# Designing a minibinder for a Rhodococcus ceramidase domain

How do you grip a β-strand edge surrounded by charged and aromatic side chains? Its backbone needs hydrogen-bond partners, while each nearby charge or ring needs a compatible neighbor. That is the problem posed by this site on the neutral/alkaline non-lysosomal ceramidase C-terminal domain-containing protein of Rhodococcus koreensis.

Target: MMGYSGSDVPRGPAPRDLSQFQPYFGPGIDHDERPAGRAFGDTLTQPATKTQSGQQVTVEFVTGHPRDNPRRGGTFFEIQRLSGDHWLRHADDGDWSTKYHWTRTEPHRSVARITWDVPPGTPAGRYRVQHYGDSRNAAGAVTSFTGTSNDFDVE

Starting binder: MRTYYIVELPDGETLPLKIGDSFTDEILGLSVSIEDENGEAKVTVRRKKDDDDVEIRIEEAKVTRVVED

Nobody has measured binding here; every structure and effect comes from a computational prediction. The binder's third strand pairs with target Tyr100 through Arg104. Changes are always in the binder, and each mutant is compared with the parent, the best design so far.

## The flanks of the paired strand

We begin with Pro16 to Tyr and Asp50 to Ser. Pro16 grazes target Phe76, and Asp50 has no lasting contact. This variant is predicted to bind more strongly, and it becomes the parent. The binder shifts and Tyr16 lies against target Arg71, while Ser50 stays clear. An aromatic ring suits arginine's flat charged group, though neither change is tested alone.

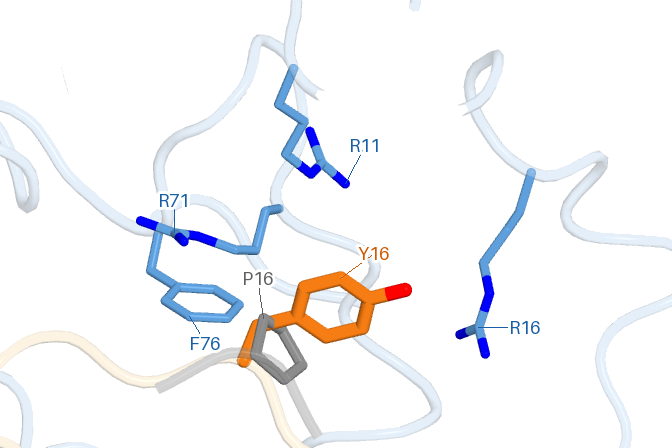
Pro16 to Tyr near target Arg71 and Phe76, with the old binder overlaid on the new pose (old side chain gray, new orange, target blue). Throughout, dashed lines are the polar contacts of just the one model drawn; the discussion ignores those that don't recur across predictions.

Next come Thr24 to Val, Leu28 to His and Glu68 to Leu. Thr24 pairs with the backbone of target Trp102 and Arg104 and touches Thr103; Leu28 skims the target's 24–27 loop; Glu68 has no steady partner. The mutant is predicted to preserve affinity, so the parent stays. Val24 keeps the pairing, while His28 and Leu68 reach target Asp30 and Leu18. Binder Asp25 loses its salt bridge to target Arg104, so gains and losses may cancel.

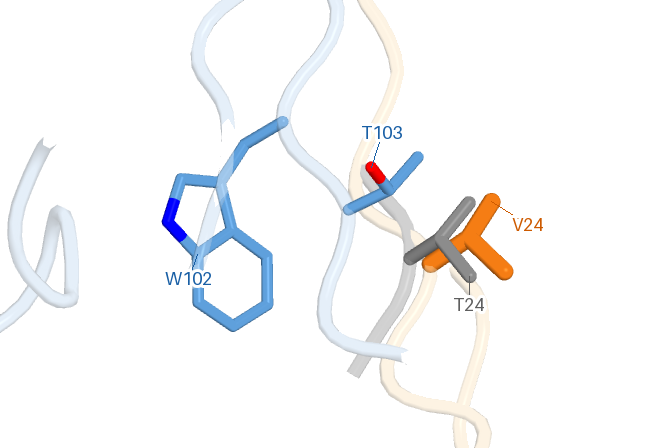
Thr24 to Val beside target Trp102 and Thr103.

Leu28 to Glu puts a charge at that lightly touching position. The modelled complex holds about as before, and the change is not kept. Glu28 rests on target Pro27, perhaps exposed enough to keep its charge solvated.

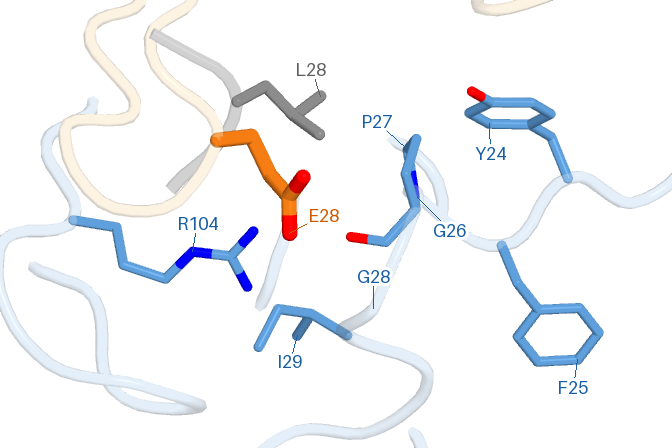
Leu28 to Glu along target Tyr24 through Ile29.

Now take Glu13 to Val, Lys18 to Trp and Asp21 to Phe. Glu13 brushes target Tyr24. Lys18 touches target Asp93 and Gly94 and hydrogen-bonds to the Thr98 backbone, as Asp21 does to that of Tyr100. The combination is predicted to reduce affinity and is dropped. Val13 meets target Tyr24 and both new rings reach Tyr100, but those original hydrogen bonds vanish, as does binder Arg2's salt bridge to target Asp92. Extra packing apparently cannot repay the polar losses.

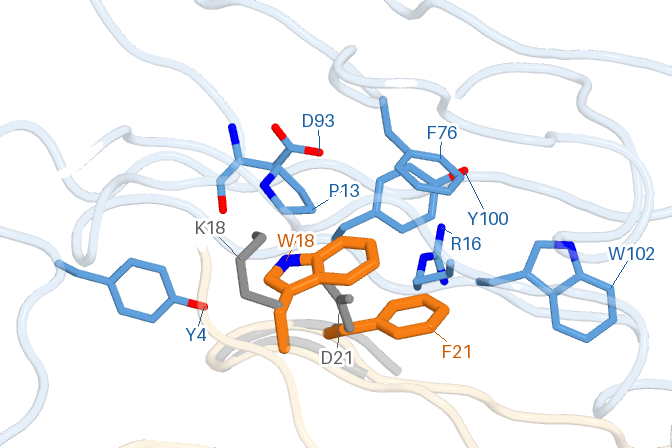
Lys18 to Trp and Asp21 to Phe near target Phe76, Asp93 and Tyr100, with the old binder overlaid on the new pose.

Another mutant combines Glu13 to Leu, Phe23 to Met and Glu26 to Gln. Besides Glu13's light contact, this involves Phe23, against target Pro66 and Trp102, and Glu26, which pairs with the target Arg104 backbone and touches Thr105. It is expected to bind about as strongly as the parent, which stays. Leu13 settles on target Tyr24 and Gln26 keeps the old contacts, but Met23 loses Pro66.

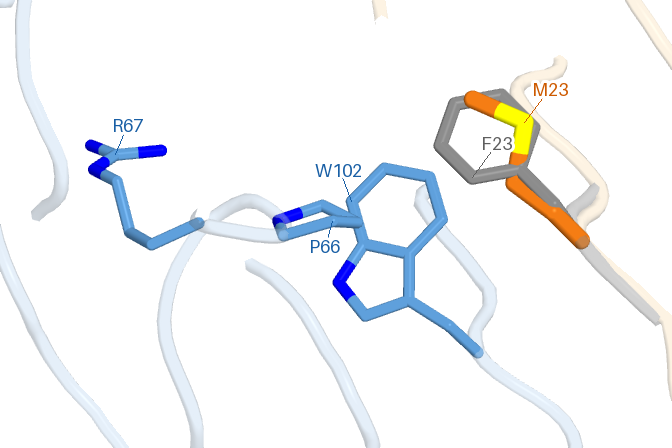
Phe23 to Met near target Pro66 and Trp102.

What about Glu13 to Leu alone, beside target Tyr24? It is predicted to enhance affinity and is carried forward. Leucine covers the ring, plausibly a better match than a carboxylate. This suggests that Met23, Gln26 or both offset its benefit in the previous mutant.

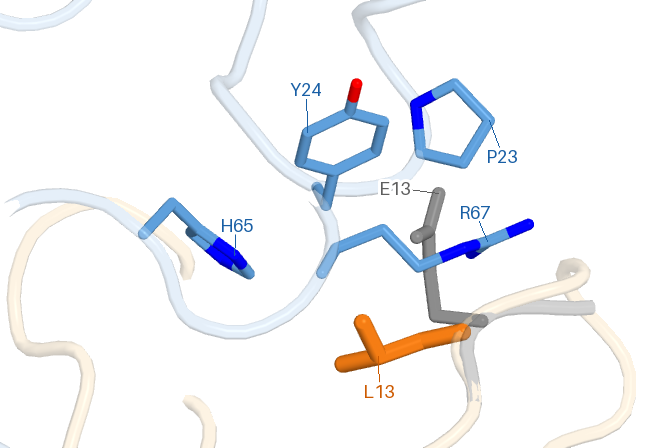
Glu13 to Leu near target Pro23 and Tyr24.

## The strand pair and its adjoining loops

Consider Arg2 to Gln, Asp11 to His and Ser22 to Leu. Arg2 bridges to target Asp92 and bonds to the Gly74 backbone, and Asp11 grazes target Pro23. Ser22 pairs with target Tyr100 and Trp102 and hydrogen-bonds to His101. With these changes the predicted complex weakens sharply, and they are discarded. No reliable pose emerges. Losing the arginine's charge or serine's small hydroxyl side chain could each be responsible.

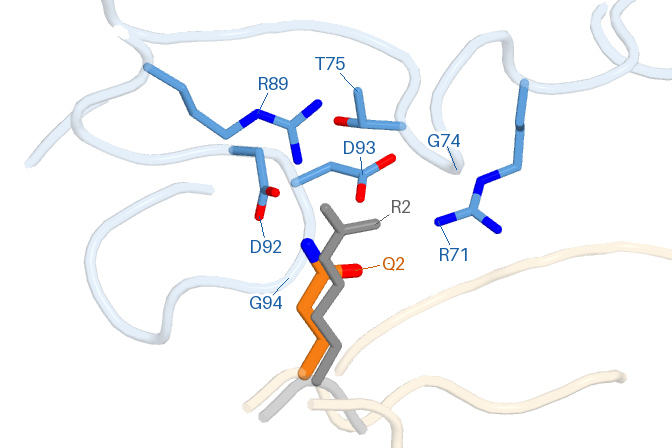
Arg2 to Gln, overlaid on the parent's pose, near target Gly74 and Asp92.

Asp21 to Gly, Ser22 to Thr and Ile27 to Thr alter the contacts with target Tyr100 and His101, plus Ile27's spread across target Arg104 through Pro107. Computed affinity falls steeply, so the parent stays. Thr22 retains serine's bonds, but Gly21 hardly reaches Tyr100 and Thr27 holds only Pro107. Reduced coverage at both ends of the strand is a likely cause.

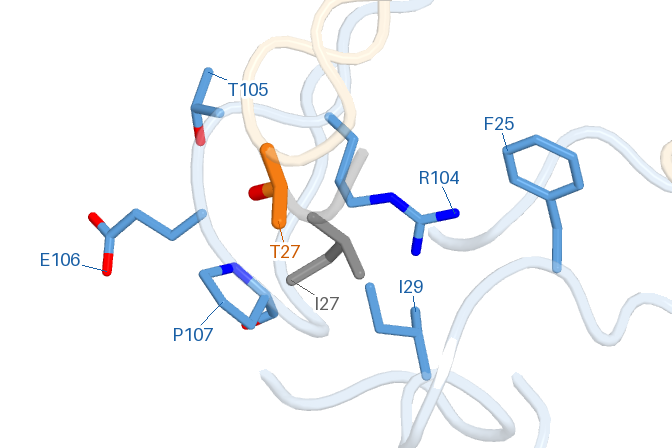
Ile27 to Thr beside target Arg104 through Pro107.

Ile27 to Pro changes only the residue covering target Arg104 through Pro107. This variant is predicted to bind about as well, and it is not adopted. Proline touches the same stretch, suggesting that a compact nonpolar side chain suffices.

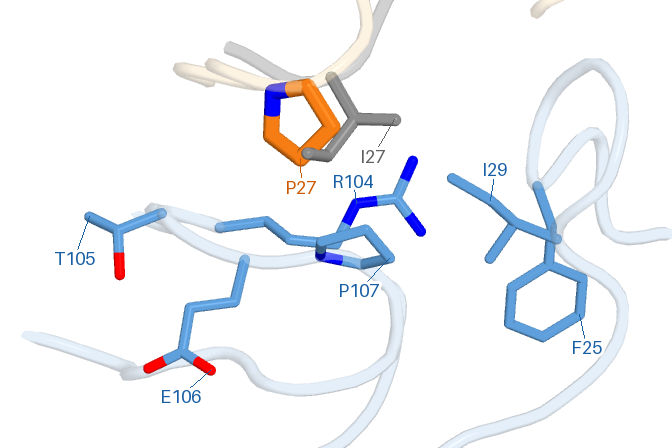
Ile27 to Pro beside target Arg104 through Pro107.

Gly20 to Asn adds a side chain where the binder only skims target Lys99 and His101. It is predicted to lower affinity greatly and is rejected. Asn20 presses on Lys99, the pose moves, and binder Arg2 and Lys18 lose bonds to the backbone of target Gly74 and Asp95, respectively.

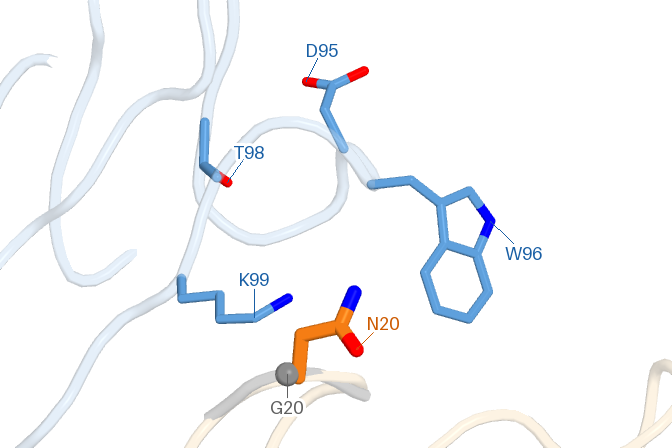
Gly20 to Asn near target Trp96 and Lys99, with the old binder overlaid on the new pose.

Gly20 to Tyr puts a ring at the same spot near target Lys99. The modelled complex weakens drastically, and glycine stays. This mutant has no dependable pose. Both results suggest that the position lacks room or needs a backbone shape that glycine adopts most easily.

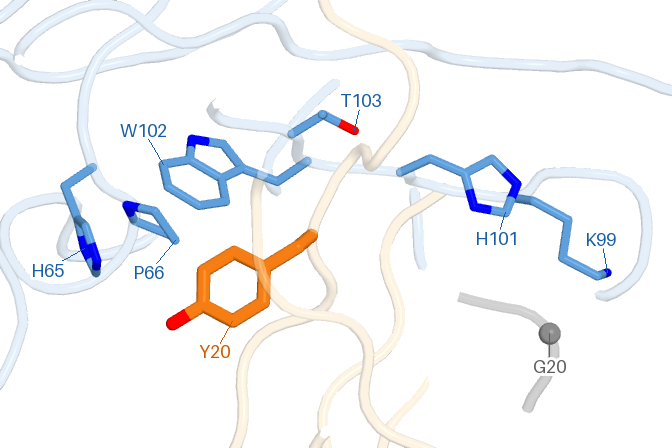
Gly20 to Tyr, overlaid on the parent's pose, near target Lys99 and His101.

Asp21 to Ile and Ser22 to Asn replace the side chains that meet target Tyr100 and His101. The pair is predicted to reduce affinity severely and is dropped. The binder cannot be placed with confidence. Isoleucine's side chain cannot hydrogen-bond, and asparagine may fit poorly in serine's space, but their effects are not separable.

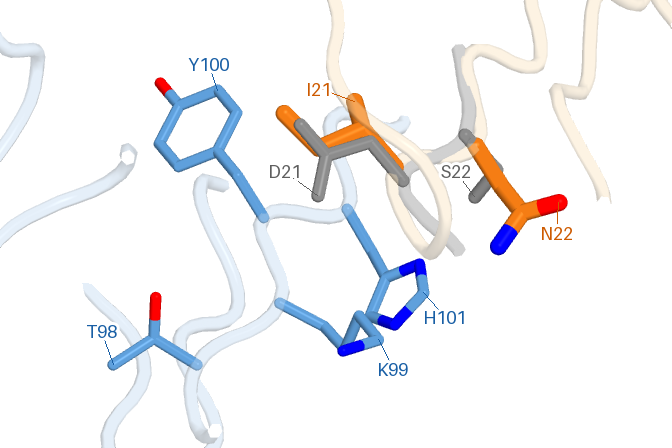
Asp21 to Ile and Ser22 to Asn, overlaid on the parent's pose, near target Tyr100 and His101.

Asp21 to Asn comes with Leu28 to Glu, at the target Tyr100 contact and the glancing loop contact, respectively. This variant is expected to bind less strongly, so the parent stays. Asn21 keeps the Tyr100 contacts and Glu28 remains peripheral, so contacts explain little. Since Glu28 was neutral in an earlier parent, I suspect the lost charge at 21.

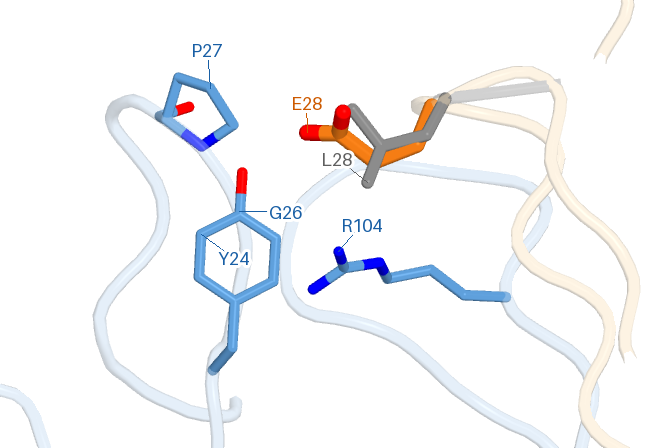
Leu28 to Glu near target Tyr24, Gly26 and Arg104, with the old binder overlaid on the new pose.

## Around target His65 and Arg71

Take Phe23 to Tyr, Glu26 to Lys and Ile27 to Val. Phe23 lies against target His65, Pro66 and Trp102, Glu26 touches target Thr105, and Ile27 covers target Arg104 through Pro107. The set is predicted to enhance affinity and becomes the parent. Tyr23 keeps the packing and adds a hydrogen bond to His65, Lys26 moves onto target Thr103, and Val27 loses only Thr105. As the pose shifts, binder Tyr4 bonds to target Asn69, Tyr16 leaves target Arg71, and Arg2 gives up target Asp92. The new hydroxyl may help, but the credit belongs to the set.

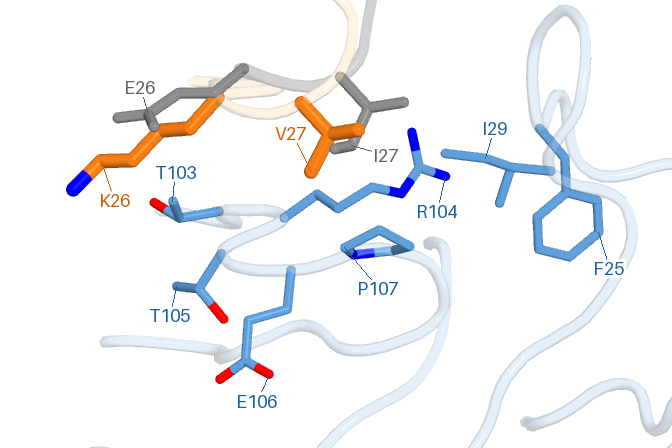
Glu26 to Lys and Ile27 to Val along target Thr103 through Pro107.

Then come Asp11 to Asn, Lys18 to Leu and Tyr23 to His. Asp11 now hydrogen-bonds to target Tyr24, Lys18 to the backbone of target Asp95 and Thr98, and Tyr23 to target His65. The predicted complex becomes far weaker, and the parent stays. No trustworthy pose is found. Leucine cannot replace lysine's amine and histidine offers a smaller ring, though any of the changes could contribute.

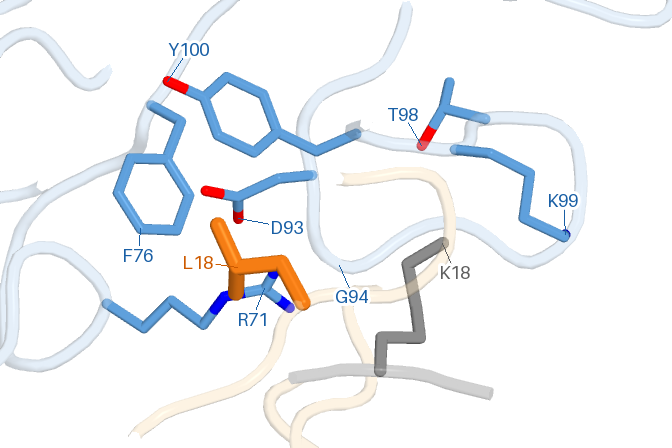
Lys18 to Leu, overlaid on the parent's pose, near target Asp93, Gly94 and Thr98.

Glu68 to Asp shortens a residue that grazes target Arg71 through Gly73. The change is predicted to be neutral for affinity and is not kept. Asp68 makes no lasting contact, so that touch probably matters little.

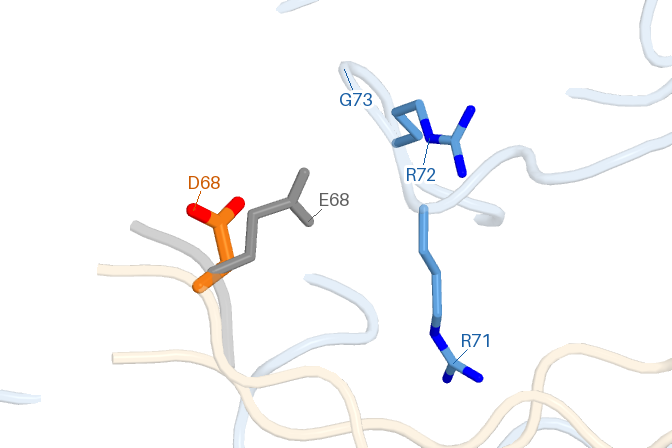
Glu68 to Asp near target Arg71 through Gly73.

Tyr23 to Ile and Thr24 to Ile replace the ring at target His65 and the threonine against target Thr103. This variant is predicted to bind much less strongly and is dropped. Ile24 keeps threonine's contacts, but Ile23 loses His65 entirely, and binder Arg2 and Tyr4 lose bonds to target Asp93 and Asn69. The missing tyrosine is the likelier cause.

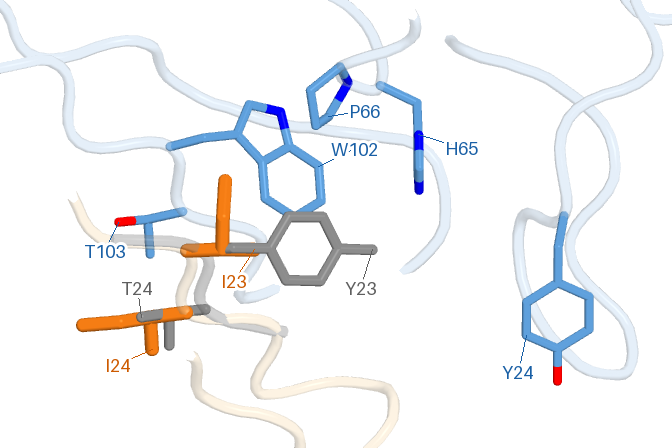
Tyr23 to Ile and Thr24 to Ile near target His65, Trp102 and Thr103.

## What this surface asks of a binder

The best design carries Leu13, Tyr16, Tyr23, Lys26, Val27 and Ser50. It is predicted to bind far better than the start, with a confidently modelled interface.

Final binder: MRTYYIVELPDGLTLYLKIGDSYTDKVLGLSVSIEDENGEAKVTVRRKKSDDDVEIRIEEAKVTRVVED

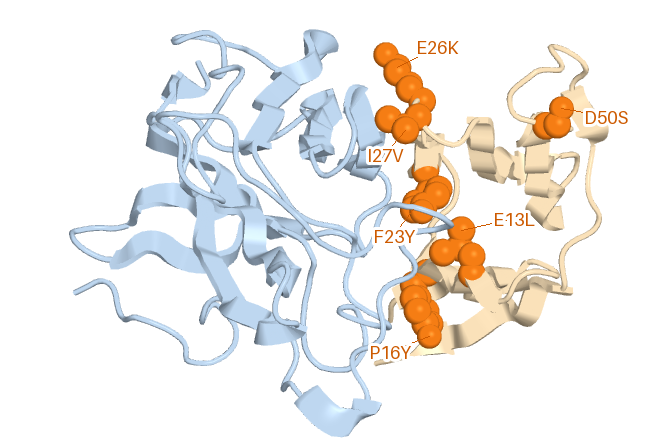
The whole final complex, target pale blue and binder pale orange, with changed side chains as orange spheres.

The predictions favor backbone pairing from binder positions 22, 24 and 26 to target Tyr100, Trp102 and Arg104. Along that strand they favor Gly20, Asp21 within salt-bridge reach of target Arg71, a small hydroxyl at 22 for target His101, and tyrosine at 23 for target His65, Pro66 and Trp102. Binder Asp25 keeps its salt bridge to target Arg104.

On the flanks, they favor leucine at 13 against target Tyr24, tyrosine at 16 near target Asp68 and Asn69, and a compact nonpolar residue at 27 against target Pro107. Binder Arg2 and Lys18 supply positive charges beside the target's acidic 92–95 stretch, while binder positions 28 and 68 appear tolerant.

Avoid adding a side chain at 20. Be wary, too, of removing the charges at 2, 18 and 21 or the aromatic ring at 23, although that evidence comes from combined changes.